Engineer: The target is a BrnT family toxin from candidate phyla bacteria, with this sequence: MNIEELIWTPENEEHIAEHQVTPAEIEELFFEEGPYFRRGPGENLYHIYGCSGAGRFLFVVMIHLGRGKGYVVTARDMDKQERRLYGKRAKRSSRKEG

The starting minibinder is: NKEEREEYSEYLLELLGDFVYLMNGEAERYKKKGNEELAEIFYALAKEYESLIQEYKKNGYSKKIIKKFKKIYKAHVAVIAQ

The two are predicted to dock like this:
């Protein structure tokens, strides 16, 4: 999967703000840290596990619109089960493993 | 297969809620801009997702529900991909 741009609208920015998540944190996850992708229940729908620049473990749902564009449906902190199942992969997807 | 459907069912209810939120938000925004036609399209999508939430809560997860979701989702994506 190659995502080059995230599409932000007032609606999706407001939606993730309910979880105290900012577009900047999601941009860091995708373009600086590196996301771990899993298929979701719809065509071109993805579940994404990753870290913000500050190391926050995030769960993101995205629609791939084509041409490298992704529409963020929601973003929130991983729950306990997600952290257990996907936390290491989310950290390893960071290209700055040290 | 059966394991994939079970994985999707764990997230489907949450996803439907996210889509209801987003579709109602889009509808309200376009209504305030005076674009009643597009506002009504987003309201209709929100109502379809909401109806599916109620069906899920009443009957539980099923292959029928995921099939209905995929139909609504296809129409939804067609609107936002324009």
């Amino acid at each position: 999967m190659n995502i080059e741009e995230l599409i932000w609208t007032p609606e999706n920015e407001e939606h993730i703000a309910e979880h105290q998540v900012t577009p900047a944190e999601i941009e860091e996850l995708f373009f600086e840290e590196g996301p771990y992708f899993r298929r979701g229940p719809g065509e071109n729908l993805y579940h994404i596990y990753g870290c913000s620049g500050a190391g926050r473990f995030l769960f993101v749902v995205m629609i791939h619109l084509g041409r490298g564009k992704g529409y963020v449906v929601t973003a929130r902190d991983m729950d306990k089960q997600e952290r257990r199942l996907y936390g290491k992969r989310a950290k390893r997807s960071s290209r700055k493993e040290g | 297969n059966k394991e994939e459907r079970e994985e999707y069912s764990e997230y489907l209810l949450e996803l439907l809620g996210d889509f209801v939120y987003l579709m109602n938000g889009e509808a309200e925004r376009y209504k305030k801009k005076g674009n009643e036609e597009l506002a009504e399209i987003f309201y209709a999508l929100a109502k379809e997702y909401e109806s599916l939430i109620q069906e899920y809560k009443k009957n539980g997860y099923s292959k029928k529900i995921i099939k209905k979701f995929k139909k609504i989702y296809k129409a939804h994506v067609a609107v936002i991909a324009q």

Analyst: All structures and binding effects here are computed estimates, which only experiments could confirm.

Engineer: Is the Y11L mutant a weaker or stronger partner for the target?

Analyst: Neither, by prediction. In the binder's first helix, Y11 packs against the target's H47, F59 and E82 and hydrogen-bonds to its Y49 and E82. Leucine keeps only the H47 and F59 packing, which suggests that nonpolar contact matters more here than the hydroxyl. We keep the starting design.

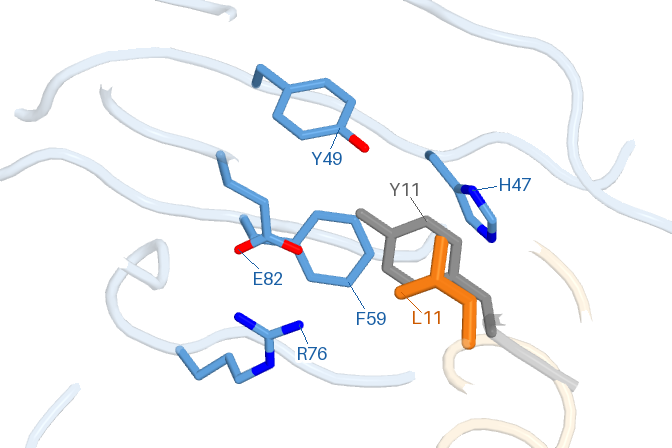
Y11L, with the old side chain gray, the new one orange, and target residues including H47, F59 and E82 blue. Only one of the repeated predictions is pictured each time, with dashes for its possible hydrogen bonds; the text follows the consensus of the predictions, so the two can differ.

Engineer: Up, down or flat: what does Y73H do to binding?

Analyst: Flat, as modelled. From the binder's third helix, histidine preserves tyrosine's hydrogen bond to the target's E43 backbone and its packing on L45 and I63. That seems enough, despite lost packing on G42 and E43. Y73 stays.

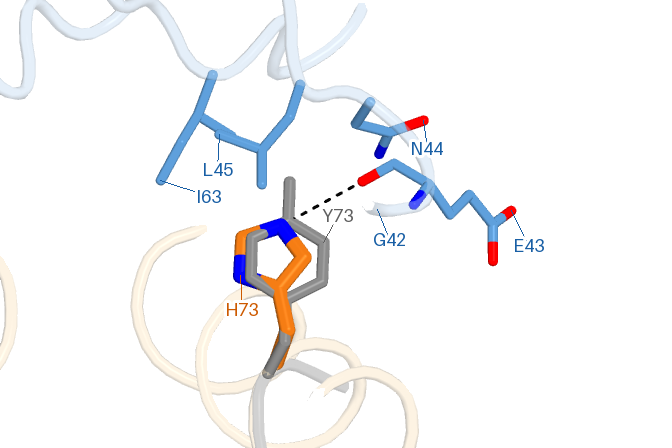
Y73H with target G42, E43, L45 and I63.

Engineer: How does G25Y+F69M affect affinity?

Analyst: Predicted affinity falls sharply, and no reliable bound structure emerges. Binder G25, in the first helix, only grazes target E11, so tyrosine may not fit. In the third helix, methionine replaces a ring resting on target P41. Either could be responsible, and both are dropped.

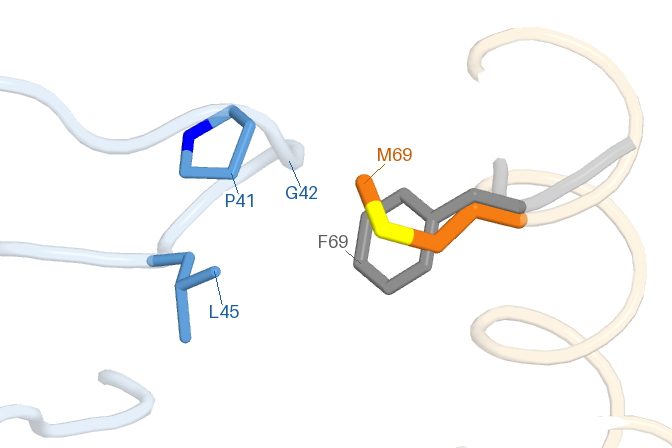
F69M laid onto the earlier pose, near target P41, G42 and L45.

Engineer: Would Y11H+D18I be a stronger or weaker candidate?

Analyst: Much weaker in the prediction, with no dependable placement on the target. D18, in the binder's first helix, hydrogen-bonds to target H15 and packs against H15 and T74. Isoleucine cannot make that bond, while histidine makes position 11 more polar. Their effects can't be separated.

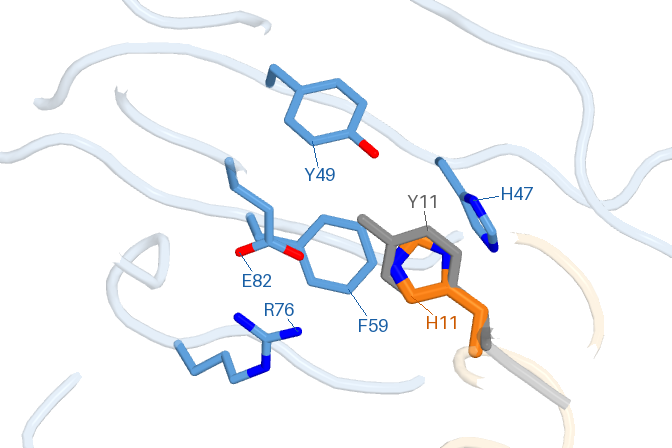
Y11H laid onto the earlier pose, near target H47, F59 and E82.

Engineer: Does Y11E+D18A bind more tightly than the starting design?

Analyst: No, computed binding is far weaker, and the complex is again uncertain. Alanine also gives up the bond to target H15, and glutamate would put a negative charge near target E82. Both pairs that remove D18 fare badly, though neither tests it alone.

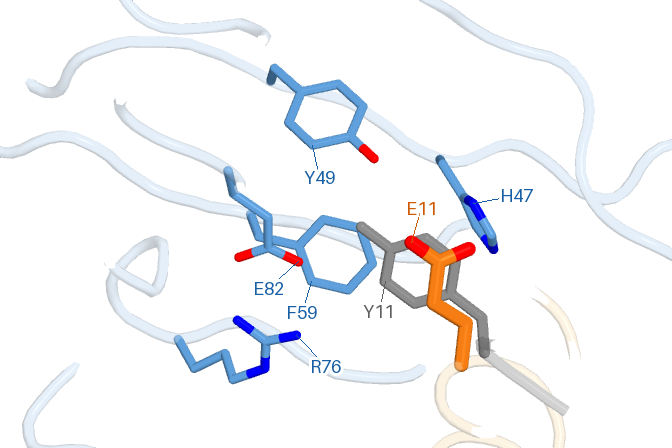
Y11E laid onto the earlier pose, near target H47, F59 and E82.

Engineer: Is Y8I+F69V a weaker or stronger partner?

Analyst: Far weaker, the prediction says, with no convincing binding arrangement. Y8, in the binder's first helix, lies against the target's G40 and P41, and F69 also meets P41. Flat rings suit a proline surface, and shorter, branched side chains may cover this loop poorly. Both rings stay.

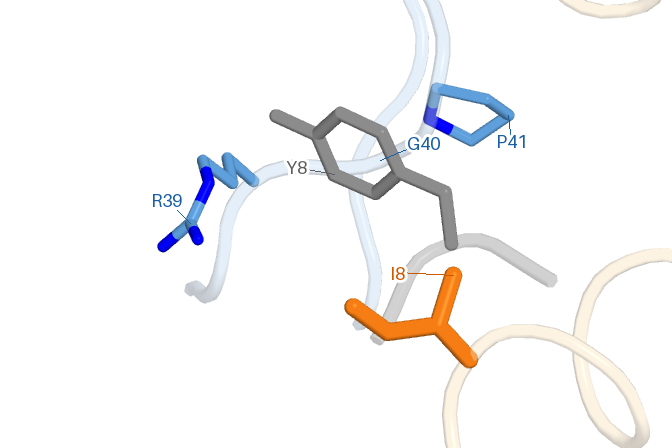
Y8I with target R39, G40 and P41.

Engineer: Does K63D send binding up, down or flat?

Analyst: Up, as computed. Neither lysine nor aspartate at this third-helix position makes lasting contact with the target, so the contacts don't explain the gain. The K63D mutant becomes the current lead.

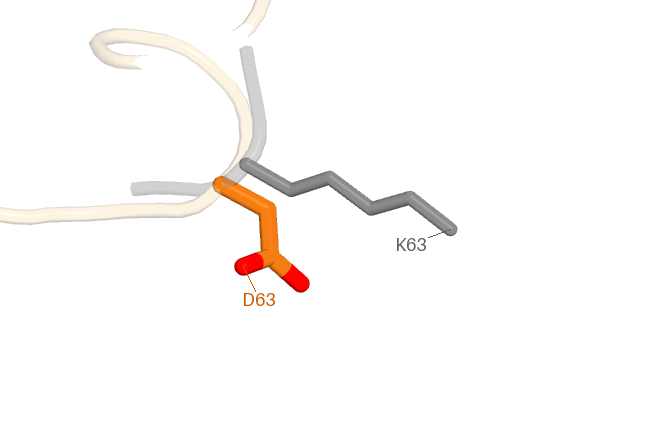
K63D, with no target residue close enough to draw.

Engineer: What is the effect of E14Q+R29Y on the current lead's affinity?

Analyst: A large predicted decrease, with no trustworthy bound structure. Both mutations remove salt bridges from the binder's first helix: E14 pairs with target R76, and R29 with target E11, while also packing against P10. Neutral replacements cannot supply that charge pairing, but this mutant doesn't reveal which change matters.

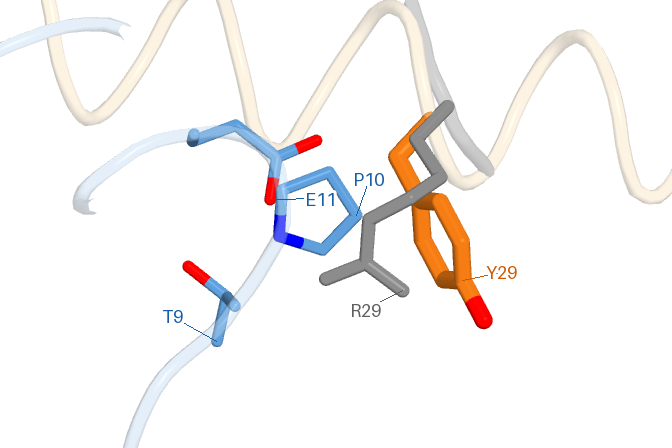
R29Y laid onto the earlier pose, near target T9, P10 and E11.

Engineer: Would E7H+F19V make a stronger or weaker candidate?

Analyst: A much weaker one is predicted, and its position on the target is unresolved. In the binder's first helix, E7 forms a salt bridge with target R38, and F19 covers the target's strand residues I63 and V73. Histidine lacks the negative charge and valine the reach, so either could hurt.

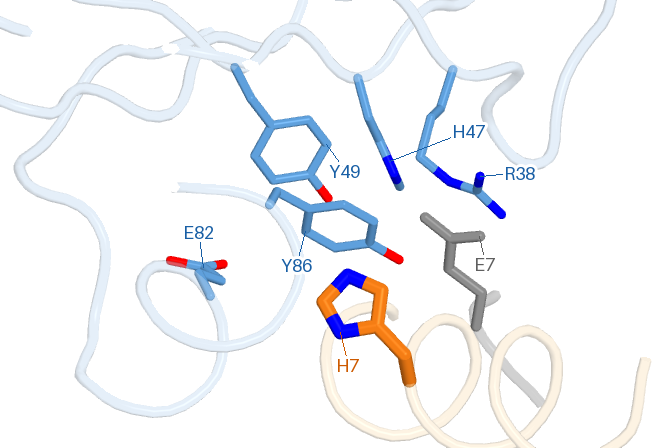
E7H laid onto the earlier pose, near target R38, H47 and Y49.

Engineer: Does E26A+F69Y bind more tightly than the current lead?

Analyst: Yes, it is predicted to. Binder E26, in the first helix, presses against the like-charged target E11, whereas alanine is neutral and only brushes it. Y69 keeps the packing on target P41 and adds a hydrogen bond to its backbone. Elsewhere, binder L22 gains contact with target Y71, while binder Y8 loses G40 and binder Y11 loses its bond to Y49. Less repulsion and the new bond could both help. Both mutations join K63D in the current lead.

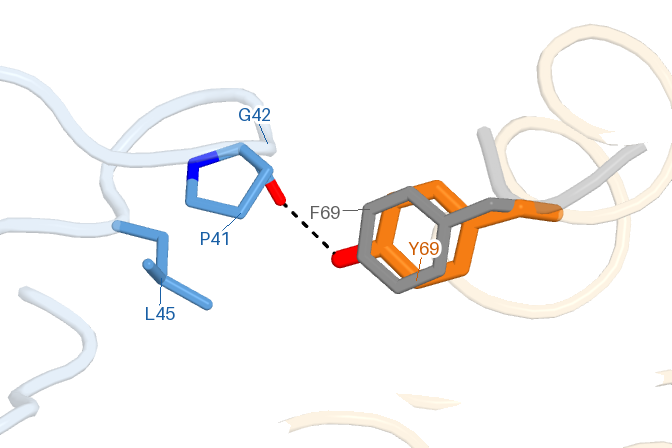
F69Y with target P41, G42 and L45.

Engineer: Is L22Q a weaker or stronger partner?

Analyst: Much weaker, as modelled. L22, in the binder's first helix, nestles among the target's E11, N12, H15, Y71 and V73. Glutamine hydrogen-bonds to Y71 and the V73 backbone, but of that packing it retains only Y71. The new bonds apparently cannot replace a snug hydrophobic fit, so leucine stays.

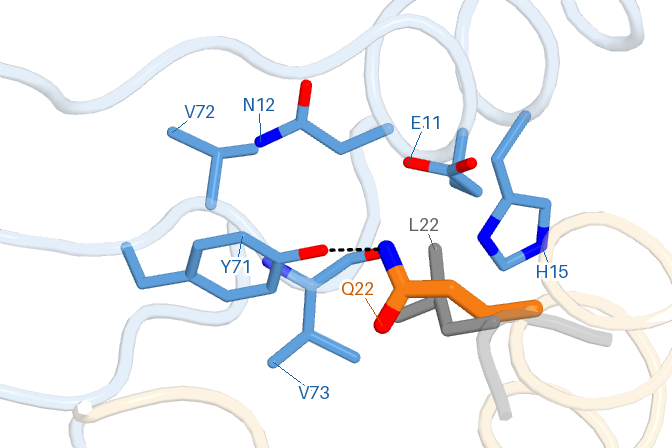
L22Q with target E11, N12, H15, Y71 and V73.

Engineer: Up, down or flat for E14A?

Analyst: Predicted flat. Alanine loses the salt bridge to target R76, while binder D18 and R29 pick up contacts with target V73 and T9. The bridge looks dispensable, which casts suspicion on R29Y in the earlier pair without proving it. The current lead is unchanged.

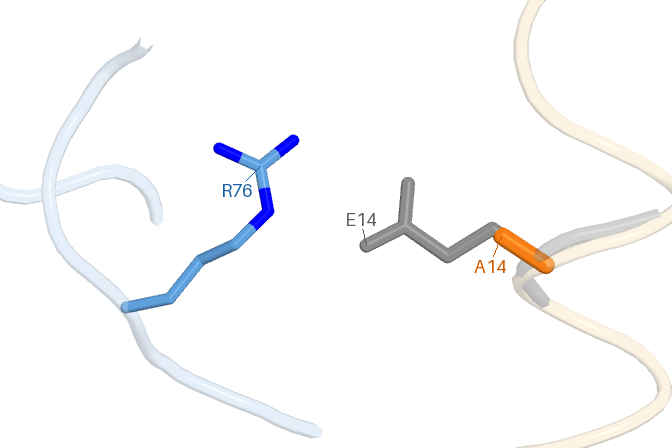
E14A with target R76.

Engineer: How does A26D affect affinity?

Analyst: Computed affinity drops steeply. Aspartate puts a negative charge back against target E11, and binder R29 loses its packing on target P10. Repulsion is the likely cause, consistent with the earlier gain when E26 was replaced. A26 stays.

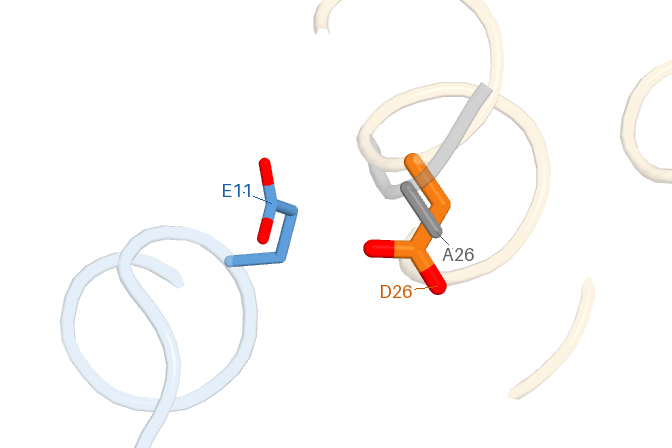
A26D with target E11.

Engineer: Would Y21F be a stronger or weaker candidate?

Analyst: Neither; it is predicted to be about equivalent. In the binder's first helix, Y21 packs against target H15 and E18 and hydrogen-bonds to the target's E14. Phenylalanine loses that bond but packs against all of them, so the ring seems sufficient. We keep Y21.

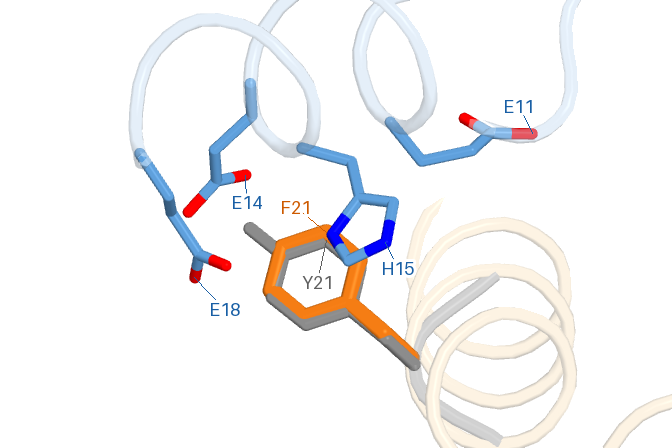
Y21F with target E14, H15 and E18.

Engineer: Does E3Q+E14D bind more tightly than the current lead?

Analyst: No, modelled binding is essentially unchanged. Near the binder's N-terminus, E3 has no stable target contact, and glutamine only skims target R38. The shorter aspartate at binder position 14 loses the bridge to target R76, which again seems expendable. Neither mutation is kept.

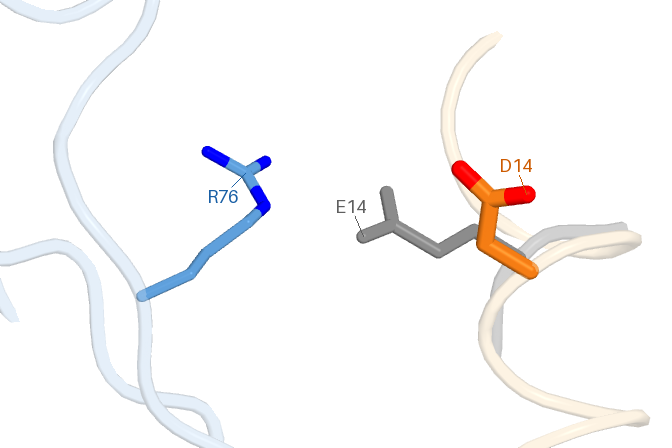
E14D with target R76.

Engineer: Is Y69W a weaker or stronger partner?

Analyst: Weaker, by prediction. Tryptophan packs on target P41 and G42 but loses the hydrogen bond to the P41 backbone. Binder Y11 trades its contacts with target F59 and E82 for P41 packing and a bond to H47, and the bridge to target R76 breaks. The larger ring may be unsettling its neighbors, so Y69 stays.

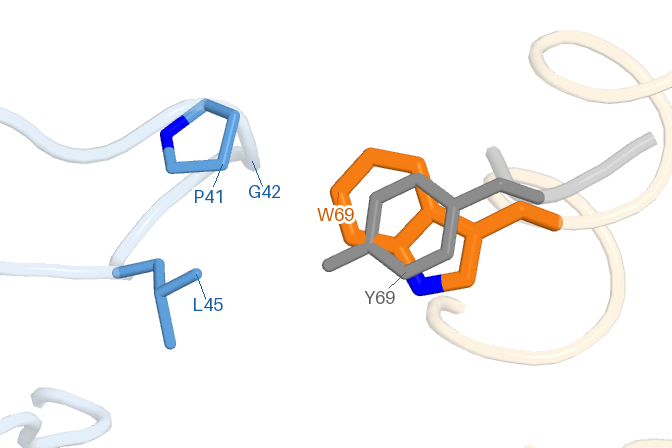
Y69W with target P41, G42 and L45.

Engineer: Does L15I+Y69Q take binding up, down or flat?

Analyst: Far down, as computed. L15, in the binder's first helix, packs on target P41 and L45; isoleucine keeps L45 but swaps P41 for V61. Q69 retains the bond to the P41 backbone without the ring's packing. Both mutations thus uncover the proline, a plausible cost even though binder L12 now touches it.

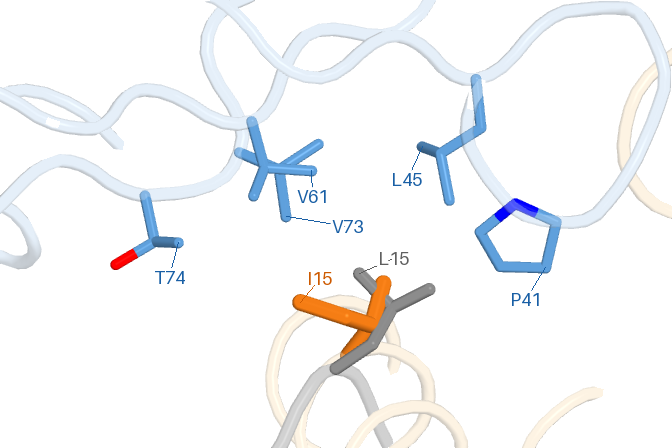
L15I with target P41, L45 and V61.

Engineer: What does Y11K+L15F do to affinity?

Analyst: Predicted affinity decreases greatly. Lysine keeps contact with target H47 and forms a salt bridge with E82, but it loses F59 and sits near the positive R76. Phenylalanine retains target P41 but loses L45. Each gives up hydrophobic contact, so neither can be singled out, and both are dropped.

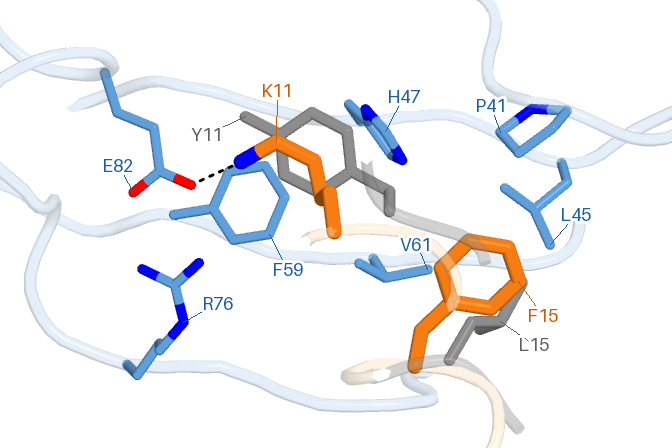
Y11K+L15F with target P41, L45, H47, F59, R76 and E82.

Engineer: Which design comes out best overall?

Analyst: The one carrying E26A+K63D+F69Y, which has a confidently modelled interface and is predicted to bind better than the start: NKEEREEYSEYLLELLGDFVYLMNGAAERYKKKGNEELAEIFYALAKEYESLIQEYKKNGYSDKIIKKYKKIYKAHVAVIAQ

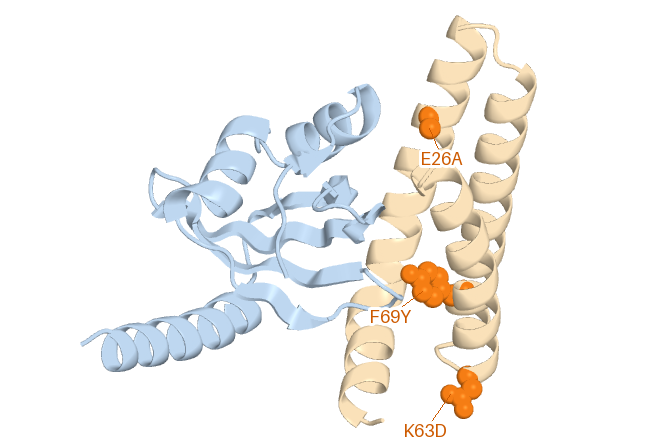
The final complex, with the target pale blue, the binder pale orange and the side chains changed from the start as orange spheres.

Engineer: What does this target want from a binder?

Analyst: The predictions favor a helix laying hydrophobic side chains across the target's strands: binder L22 against Y71 and V73, F19 against I63 and V73, L15 against L45 and P41, and tyrosine or leucine at position 11 against H47 and F59. At the target's P41 loop, they favor rings at binder positions 8 and 69, with tyrosine at 69 offering both packing and a backbone hydrogen bond. Binder position 73 accepts tyrosine or histidine, and position 21 tyrosine or phenylalanine.

The binder's E7, D18 and R29 complement target R38, H15 and E11 and look worth keeping, although they, like Y8, L15 and F19, change only in paired mutations. The bridge to target R76 appears optional, and binder D63 is favored for reasons the contacts don't show.

The predictions argue against an acid at binder position 26, where small, neutral alanine suits the neighboring target E11. They also disfavor tryptophan at 69 and trading the hydrophobic fit at 22 for hydrogen bonds.